Designing a minibinder against a DUF1367 family protein

The target was a DUF1367 family protein from Pseudomonadota: MATAFLVKAHGSGYLMPDDESSIEVIEKIKAGSVVKAEITQPRNWKFHKKFFALVNVAFEAWDMPGVEYKGMQVNKNRDRFRKDLIILAGYGHPVVNLRGEVRYEAKSISFGSMDELEFEELYSRVVDVVLAKVLMHYSRSDLDEQVNRVLSFV

The starting binder had this sequence: MEEELLKIAKKIVNEVPEEDLSIALMAAIFELLESTGKDYSYDEFEKIYDFAKEKMEEFLKEKRQ

Folding the sequences together gives this model.
């Protein structure tokens, strides 16, 4: 299986190889042949790292009270915690179960399709939730410093 | 991948002060995944990090014995 990076020409329906390695991949394809391709957009790794660092700092510092449910001890779950932050930040949608109970589910977030302004709004709203609900003793600058320590660690 | 994560977790326990273990692990995992050039979903990233963290904690317990 070969990997090629493609760029979409402006105003067209054509994909073109983006670098020399990708040109070589395309040139190996016999003229007139049909190929199957799986096409993805690369993720924005900068946004992924920044968002993960924020959530992880908050999660590890979160002093969750002890909870039992149906006789079971309930532990912190990072995936649920992240989704709850997203919902509280205003990026959730309501769903109804068979008992007629309304619950919110977190919207799926695609960092690869997000521009800088969209990401900064999401990030800022989640920071507000973290400071209001999780790390109530922190100033915003305290939280920003902790995230920056992760991103700049050598 | 799992073998690389074990090596990273063990190196961090042995070389990094305990106060910086979490930060060092996050940074090391970011660097590892960037170096692969592969796209990882956020869920995949979380699972990889959680695995590495679990192993790091196991090595830390062994070190303290």
């Amino acid at each position: 299986m070969a990997t090629a990076f493609l760029v979409k020409a402006h105003g067209s329906g054509y994909l073109m190889p983006d670098d020399e390695s990708s040109i070589e991949v395309i040139e190996k394809i016999k003229a007139g042949s049909v190929v199957k391709a799986e096409i993805t957009q690369p993720r924005n790794w900068k946004f992924h790292k920044k968002f993960f660092a924020l959530v992880n700092v908050a999660f590890e510092a979160w002093d969750m009270p002890g909870v039992e449910y149906k006789g079971m001890q309930v532990n912190k779950n990072r995936d649920r915690f992240r989704k709850d932050l997203i919902i509280l930040a205003g990026y959730g949608h309501p769903v109804v179960n068979l008992r007629g109970e309304v619950r919110y589910e977190a919207k799926s977030i695609s960092f690869g399709s997000m521009d800088e302004l969209e990401f900064e709004e999401l990030y800022s709203r989640v920071v507000d939730v973290v400071l209001a609900k999780v790390l109530m003793h922190y100033s915003r600058s305290d939280l920003d410093e902790q995230v920056n320590r992760v991103l700049s660690f050598v | 991948m799992e073998e690389e994560l074990l090596k990273i977790a063990k190196k961090i326990v042995n070389e990094v002060p305990e106060e910086d273990l979490s930060i060092a692990l996050m940074a090391a995992i970011f660097e590892l995944l960037e170096s692969t050039g592969k796209d990882y979903s956020y869920d995949e990233f979380e699972k990889i990090y959680d695995f590495a963290k679990e192993k790091m904690e196991e090595f830390l317990k062994e070190k303290r014995q």

None of these binders was made or tested, and all structures and effects on binding are predictions.

Swapped into the starting binder, which served as the first parent, Ala27Ser was predicted to impair binding. Ala27, in the binder's second helix, rested against target Phe153. Serine kept that contact and added hydrogen bonds to the backbone of target Val150 and Phe153. A hydroxyl must shed water to enter an interface, and these bonds may not have repaid the cost. Alanine stayed.

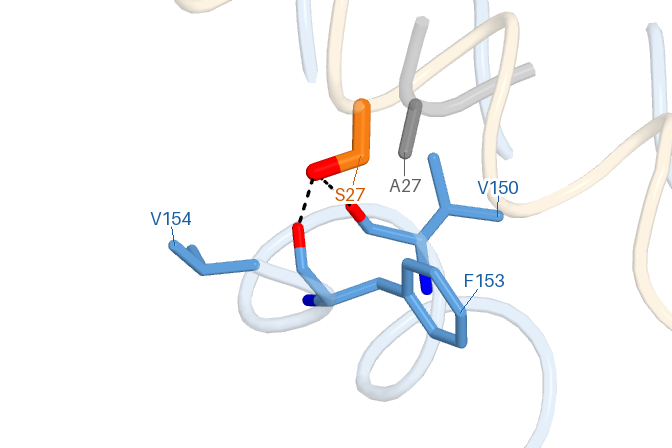
Ala27Ser beside target Val150, Phe153 and Val154, with the old side chain gray, the new one orange and target residues blue. The close-ups each come from a single predicted structure, whose polar contacts are dashed; the discussion ignores those that don't recur across predictions.

For the Met26Gln design, binding probably improved. Met26, also in the second helix, lay against target Phe52, Asn56 and Val150. Glutamine preserved these contacts and formed a hydrogen bond with Asn56. Similar in length but ending in an amide, it seemed to suit a site that was partly oily and partly polar. This design became the parent.

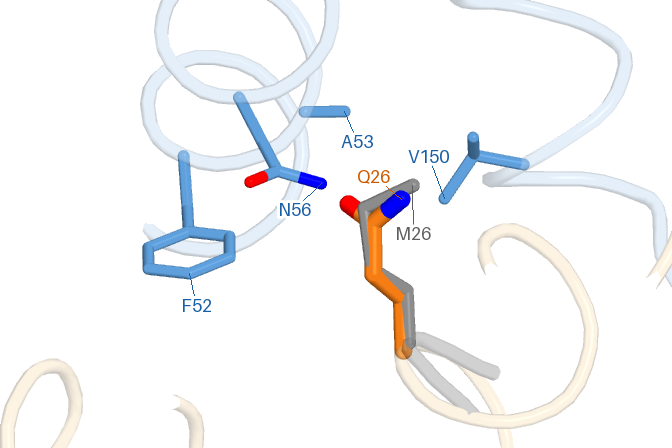
Met26Gln with target Phe52, Ala53, Asn56 and Val150.

With Tyr40Phe, the predicted strength of binding shrank. Tyr40, in the loop between the binder's second and third helices, made a backbone hydrogen bond to target Arg43. Phenylalanine only grazed Arg43 and His48, while binder Lys38 took up a backbone bond to Arg43. Since the replacement removed only a side-chain hydroxyl, the effect may have come indirectly, through a shift of the loop. The parent was kept.

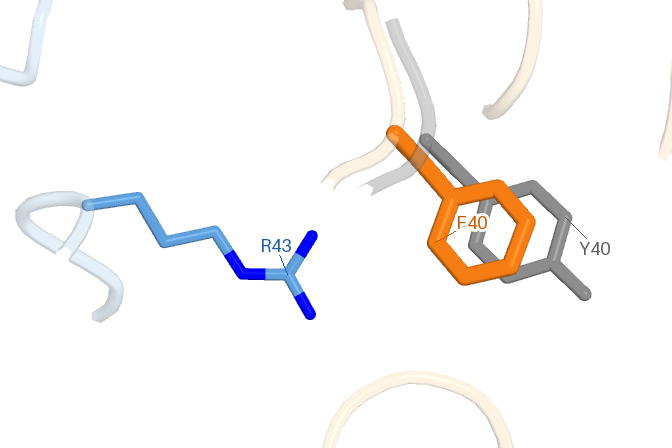
Tyr40Phe near target Arg43.

Introduced together, Phe30Met and Ser41Trp were predicted to impair binding severely. Phe30, in the second helix, packed against target Lys49 and Phe52, and methionine reached both as well as Ala53. In the loop, tryptophan merely brushed target Arg43, as Ser41 had. Elsewhere, binder Asp43 lost its salt bridge to target Arg82. Either the missing ring at 30 or the added bulk at 41 could have been responsible, and both replacements were dropped.

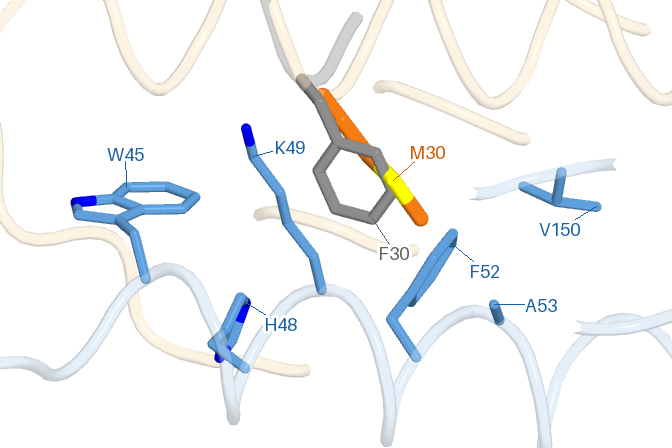
Phe30Met among target Trp45, His48, Lys49, Phe52, Ala53 and Val150.

For the Asp43Phe design, binding probably deteriorated sharply. Asp43, in the binder's third helix, formed a salt bridge with target Arg82, although it also lay near the like charge of Asp79. Phenylalanine made little contact with either, and binder Glu34 and Phe45 lost their packing against target Lys49 and Trp45, respectively. Giving up the salt bridge with nothing in return apparently outweighed any relief from repulsion, so aspartate remained.

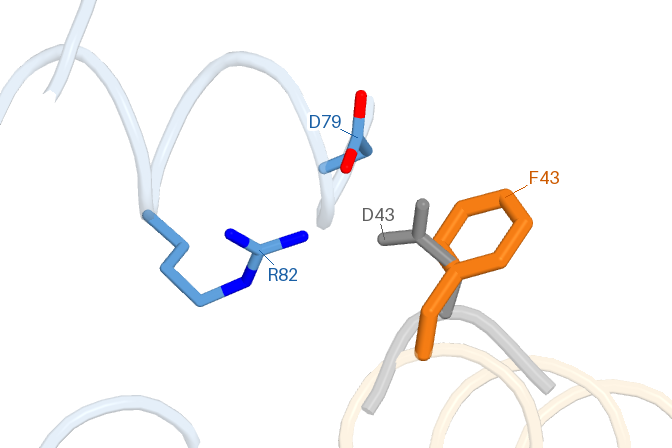
Asp43Phe beside target Asp79 and Arg82.

With Asp39Tyr and Asp50Ser combined, the computed strength of binding fell steeply. In the parent, Asp39 in the loop paired with target Arg43, and Asp50 in the third helix with target Arg78. Tyrosine lay instead against target Phe5 and Phe111, while serine scarcely reached Arg78. The new aromatic contacts seemingly could not make up for the lost charge pairs, though the share of each replacement was unknown. Neither was retained.

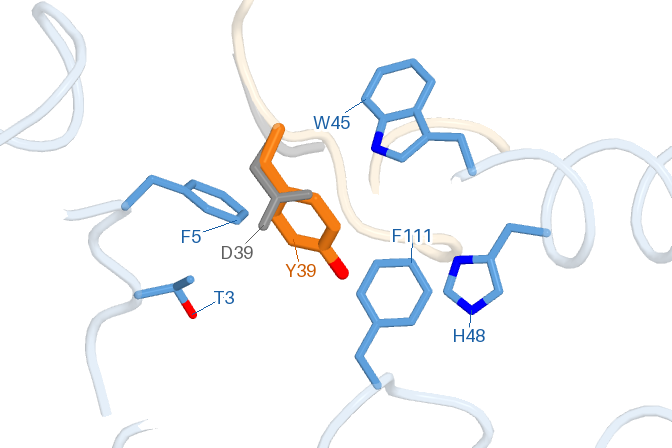
Asp39Tyr with target Thr3, Phe5, Trp45, His48 and Phe111, the old binder overlaid on the new pose.

Swapped into the parent that now carried Gln26, Ala27Ser was again predicted to impair binding. Serine leaned on target Phe153, as alanine did, and hydrogen-bonded to its backbone. As before, an added hydrogen bond brought no benefit, perhaps because the hydroxyl was poorly accommodated against a nonpolar surface. The parent stood.

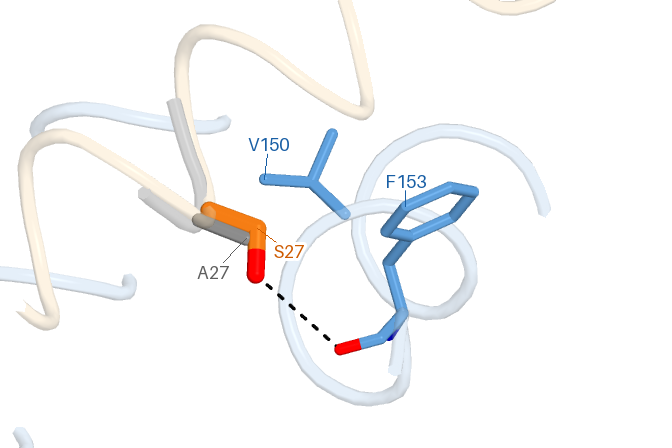
Ala27Ser next to target Val150 and Phe153.

For the Tyr42Leu design, binding probably deteriorated greatly. Tyr42, in the third helix, nestled among target His48, Phe51, Phe52, Arg82 and Phe111. Leucine kept part of this packing and met Ile109, but lost Phe52 and Phe111. A shorter, branched side chain presumably filled this aromatic pocket less well than the long, flat tyrosine, which was retained.

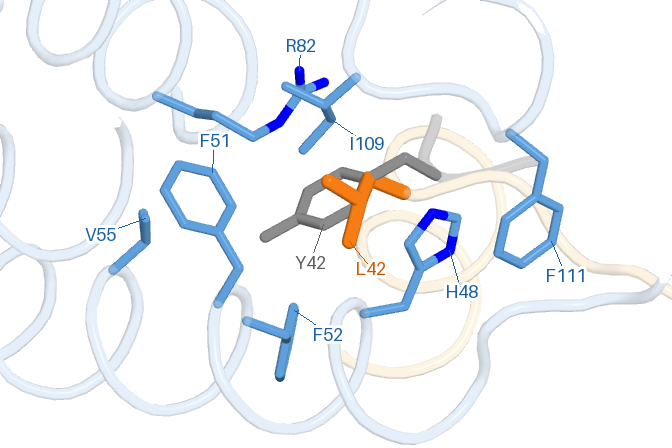
Tyr42Leu among target His48, Phe51, Phe52, Val55, Arg82, Ile109 and Phe111.

With Asp43Tyr, the predicted strength of binding stayed about the same. The salt bridge to target Arg82 disappeared, as did the repulsion from Asp79. Tyrosine, however, packed against Arg82 and Ile109 and hydrogen-bonded to target Ser108 and the backbone of Ile109. The contrast with phenylalanine suggested that the hydroxyl anchored the ring well enough to offset the lost charge pair. With no clear gain, the parent kept Asp43.

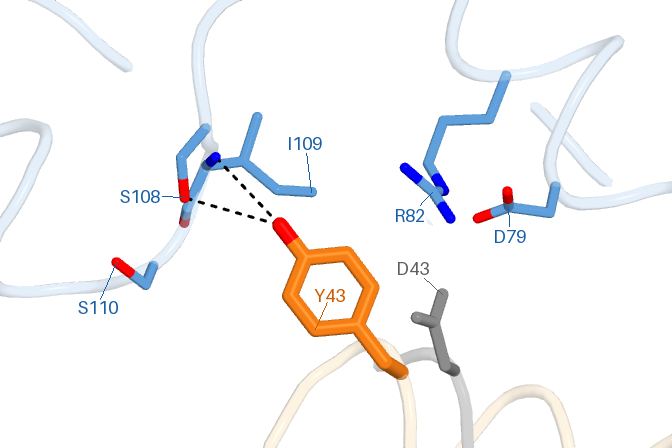
Asp43Tyr with target Asp79, Arg82, Ser108, Ile109 and Ser110.

Placed in the parent together, Glu34Gln and Tyr49Gln were predicted to weaken binding drastically. Glu34, in the second helix, had lain against target Trp45 and formed a salt bridge with Lys49. Tyr49, in the third, had packed against target Phe52, Asn56 and Arg78 and hydrogen-bonded to Asn56 and Glu60. The new complex could not be modelled reliably, so the loss of the charge could not be weighed against the loss of the ring. Both replacements were discarded.

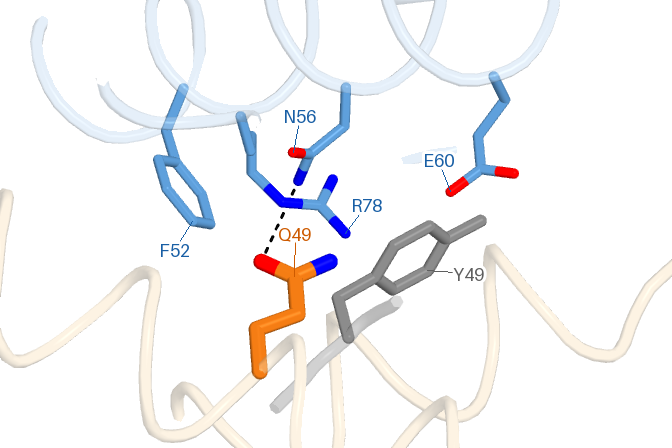
Tyr49Gln with target Phe52, Asn56, Glu60 and Arg78.

For the design with Tyr42Phe and Asp50Pro, binding probably deteriorated severely. Tyr42 had occupied the pocket around target Phe51 and Phe52, and Asp50 had paired with target Arg78. No trustworthy binding arrangement emerged for the new residues. Proline tends to disrupt a helix and here also removed a charge, but the missing tyrosine hydroxyl could have mattered too. The parent was unchanged.

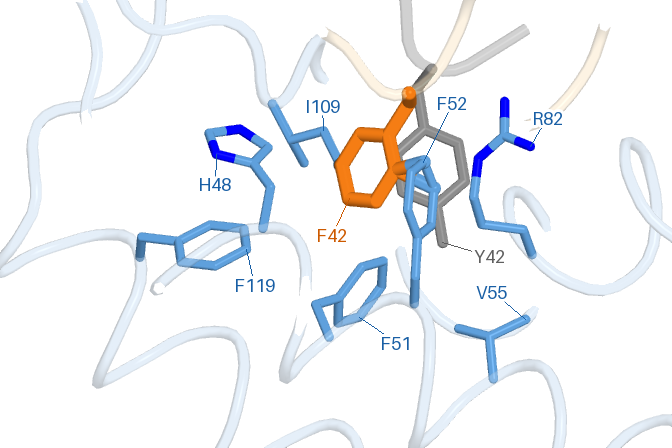
Tyr42Phe among target His48, Phe51, Phe52, Val55, Arg82, Ile109 and Phe119.

With Glu31Lys, the predicted strength of binding grew. Glu31, in the second helix, had no consistent contact with the target, and lysine only skimmed target Val154, so the contacts did not explain the gain. Reversing a charge on this acidic binder might have acted at longer range or stabilized the helix. This design became the parent.

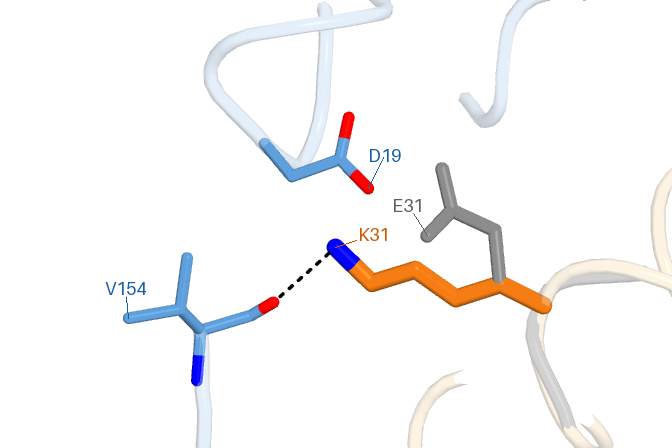
Glu31Lys with target Asp19 and Val154, the old binder overlaid on the new pose.

Swapped into the new parent, Ala27Ser and Phe30Trp together were predicted to boost binding. Serine retained alanine's contact with target Phe153. Tryptophan kept target Lys49 but exchanged Phe52 for Trp45 and His48. Binder Tyr42 gained a hydrogen bond to the backbone of target Phe52, while Gln26 moved off Asn56, and Ser22 and Glu34 lost hydrogen bonds to target Glu60 and Trp45, respectively. The larger ring may have reseated the helix, but tryptophan was never tried alone, so the gain belonged to the pair, even though serine had done poorly by itself. Both were carried forward.

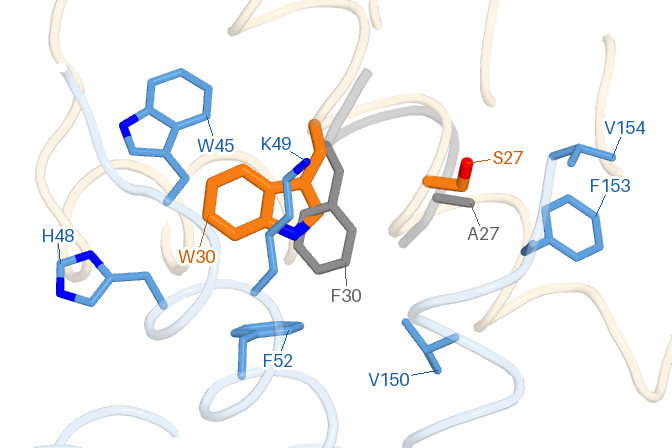
Phe30Trp and Ala27Ser with target Trp45, His48, Lys49, Phe52, Val150, Phe153 and Val154.

For the Glu34Ile design, binding probably deteriorated markedly. Isoleucine kept the contact with target Trp45 and reached Phe5, but could not form glutamate's salt bridge to Lys49. Binder Ser27 also left target Phe153, and Tyr42 lost its bond to the backbone of target Phe52. The charge pair seemed to help position the binder in a way that extra nonpolar contact could not. Glutamate stayed.

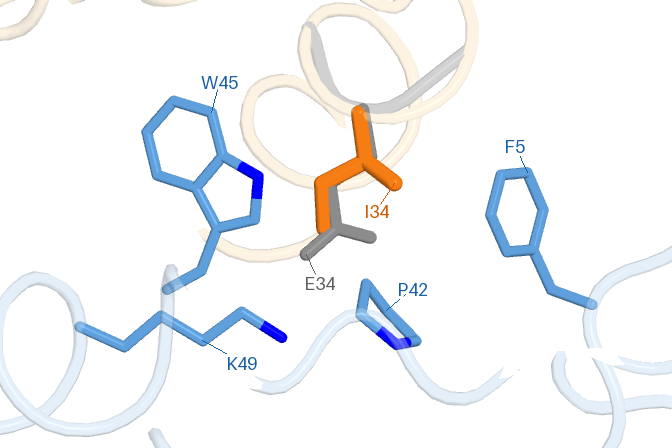
Glu34Ile with target Phe5, Pro42, Trp45 and Lys49, the old binder overlaid on the new pose.

With Tyr42His, the computed strength of binding shrank greatly. Histidine touched the same target residues as tyrosine, namely His48, Phe51, Phe52, Arg82 and Ile109, but hydrogen-bonded to His48 instead of the backbone of Phe52. Like leucine, it was probably too short to fill the pocket, and its polar ring may have been costly to bury. The replacement was rejected.

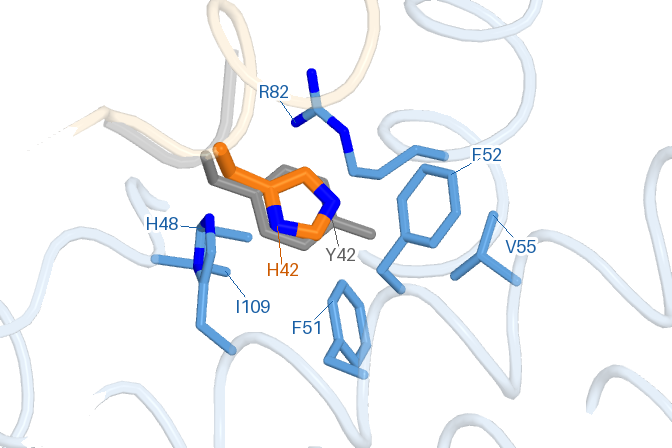
Tyr42His among target His48, Phe51, Phe52, Val55, Arg82 and Ile109.

Swapped into the parent, Lys31Phe was predicted to impair binding severely. Lysine had made only a glancing contact with target Val154, and the phenylalanine design could not be placed on the target with confidence, so the contacts offered no explanation. A rigid, oily ring may have fitted poorly where flexible, charged side chains had been tolerated. Lysine remained.

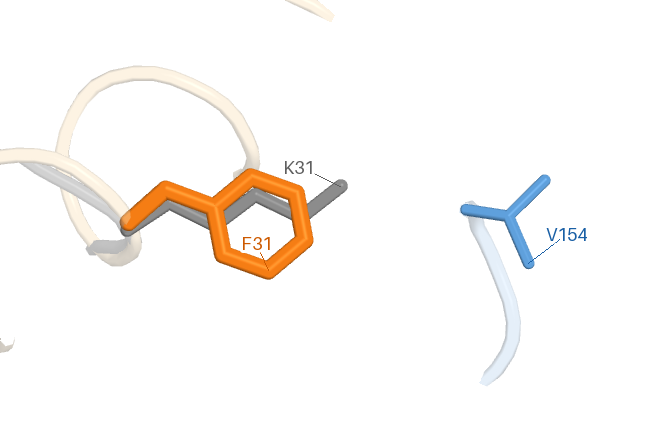
Lys31Phe near target Val154, the variant overlaid on the parent's pose.

The best design overall therefore carried Met26Gln, Ala27Ser, Phe30Trp and Glu31Lys. It had a confidently modelled interface and was predicted to bind far better than the starting binder.

Its sequence was: MEEELLKIAKKIVNEVPEEDLSIALQSAIWKLLESTGKDYSYDEFEKIYDFAKEKMEEFLKEKRQ

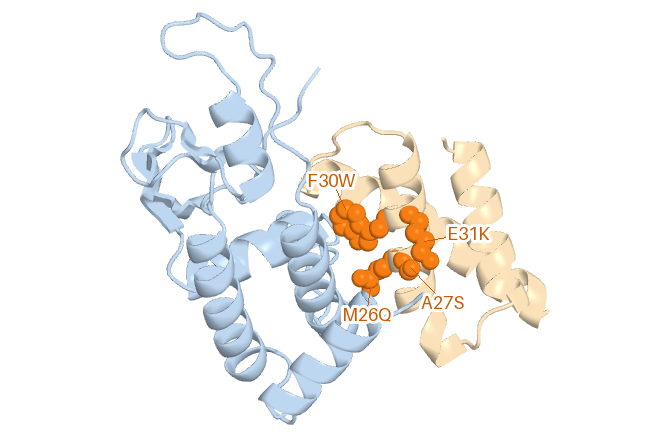
The whole final complex, with the target pale blue, the binder pale orange and the side chains that differ from the start shown as orange spheres.

The predictions favored a binder with an aromatic core flanked by acidic side chains. Binder Tyr42 filled the pocket beside target Phe51 and Phe52, where neither leucine nor histidine could stand in. Trp30, favored together with Ser27, covered target Trp45, His48 and Lys49. Binder Phe45, Tyr49 and Gln26 gathered around target Phe52, while Ile23, Ala24 and Ser27 met Phe153. Glutamine was preferred to methionine at 26, although its hydrogen bond to target Asn56 did not survive into the final model. Lysine was the preferred residue at 31, and tyrosine at 40.

Around this core, binder Glu34 paired with target Lys49, Asp39 with Arg43, Asp43 and Glu46 with Arg82, Asp50 with Arg78, and Asp20 with Arg149, while binder Lys53 met target Glu60. Of these, only positions 34 and 43 were probed singly. The predictions favored keeping such pairs unless a replacement supplied both packing and hydrogen bonds, as tyrosine did at 43, and even that only broke even. They argued against shrinking the side chain at 42, introducing serine alone at 27, and placing purely nonpolar residues at 31, 34 or 43.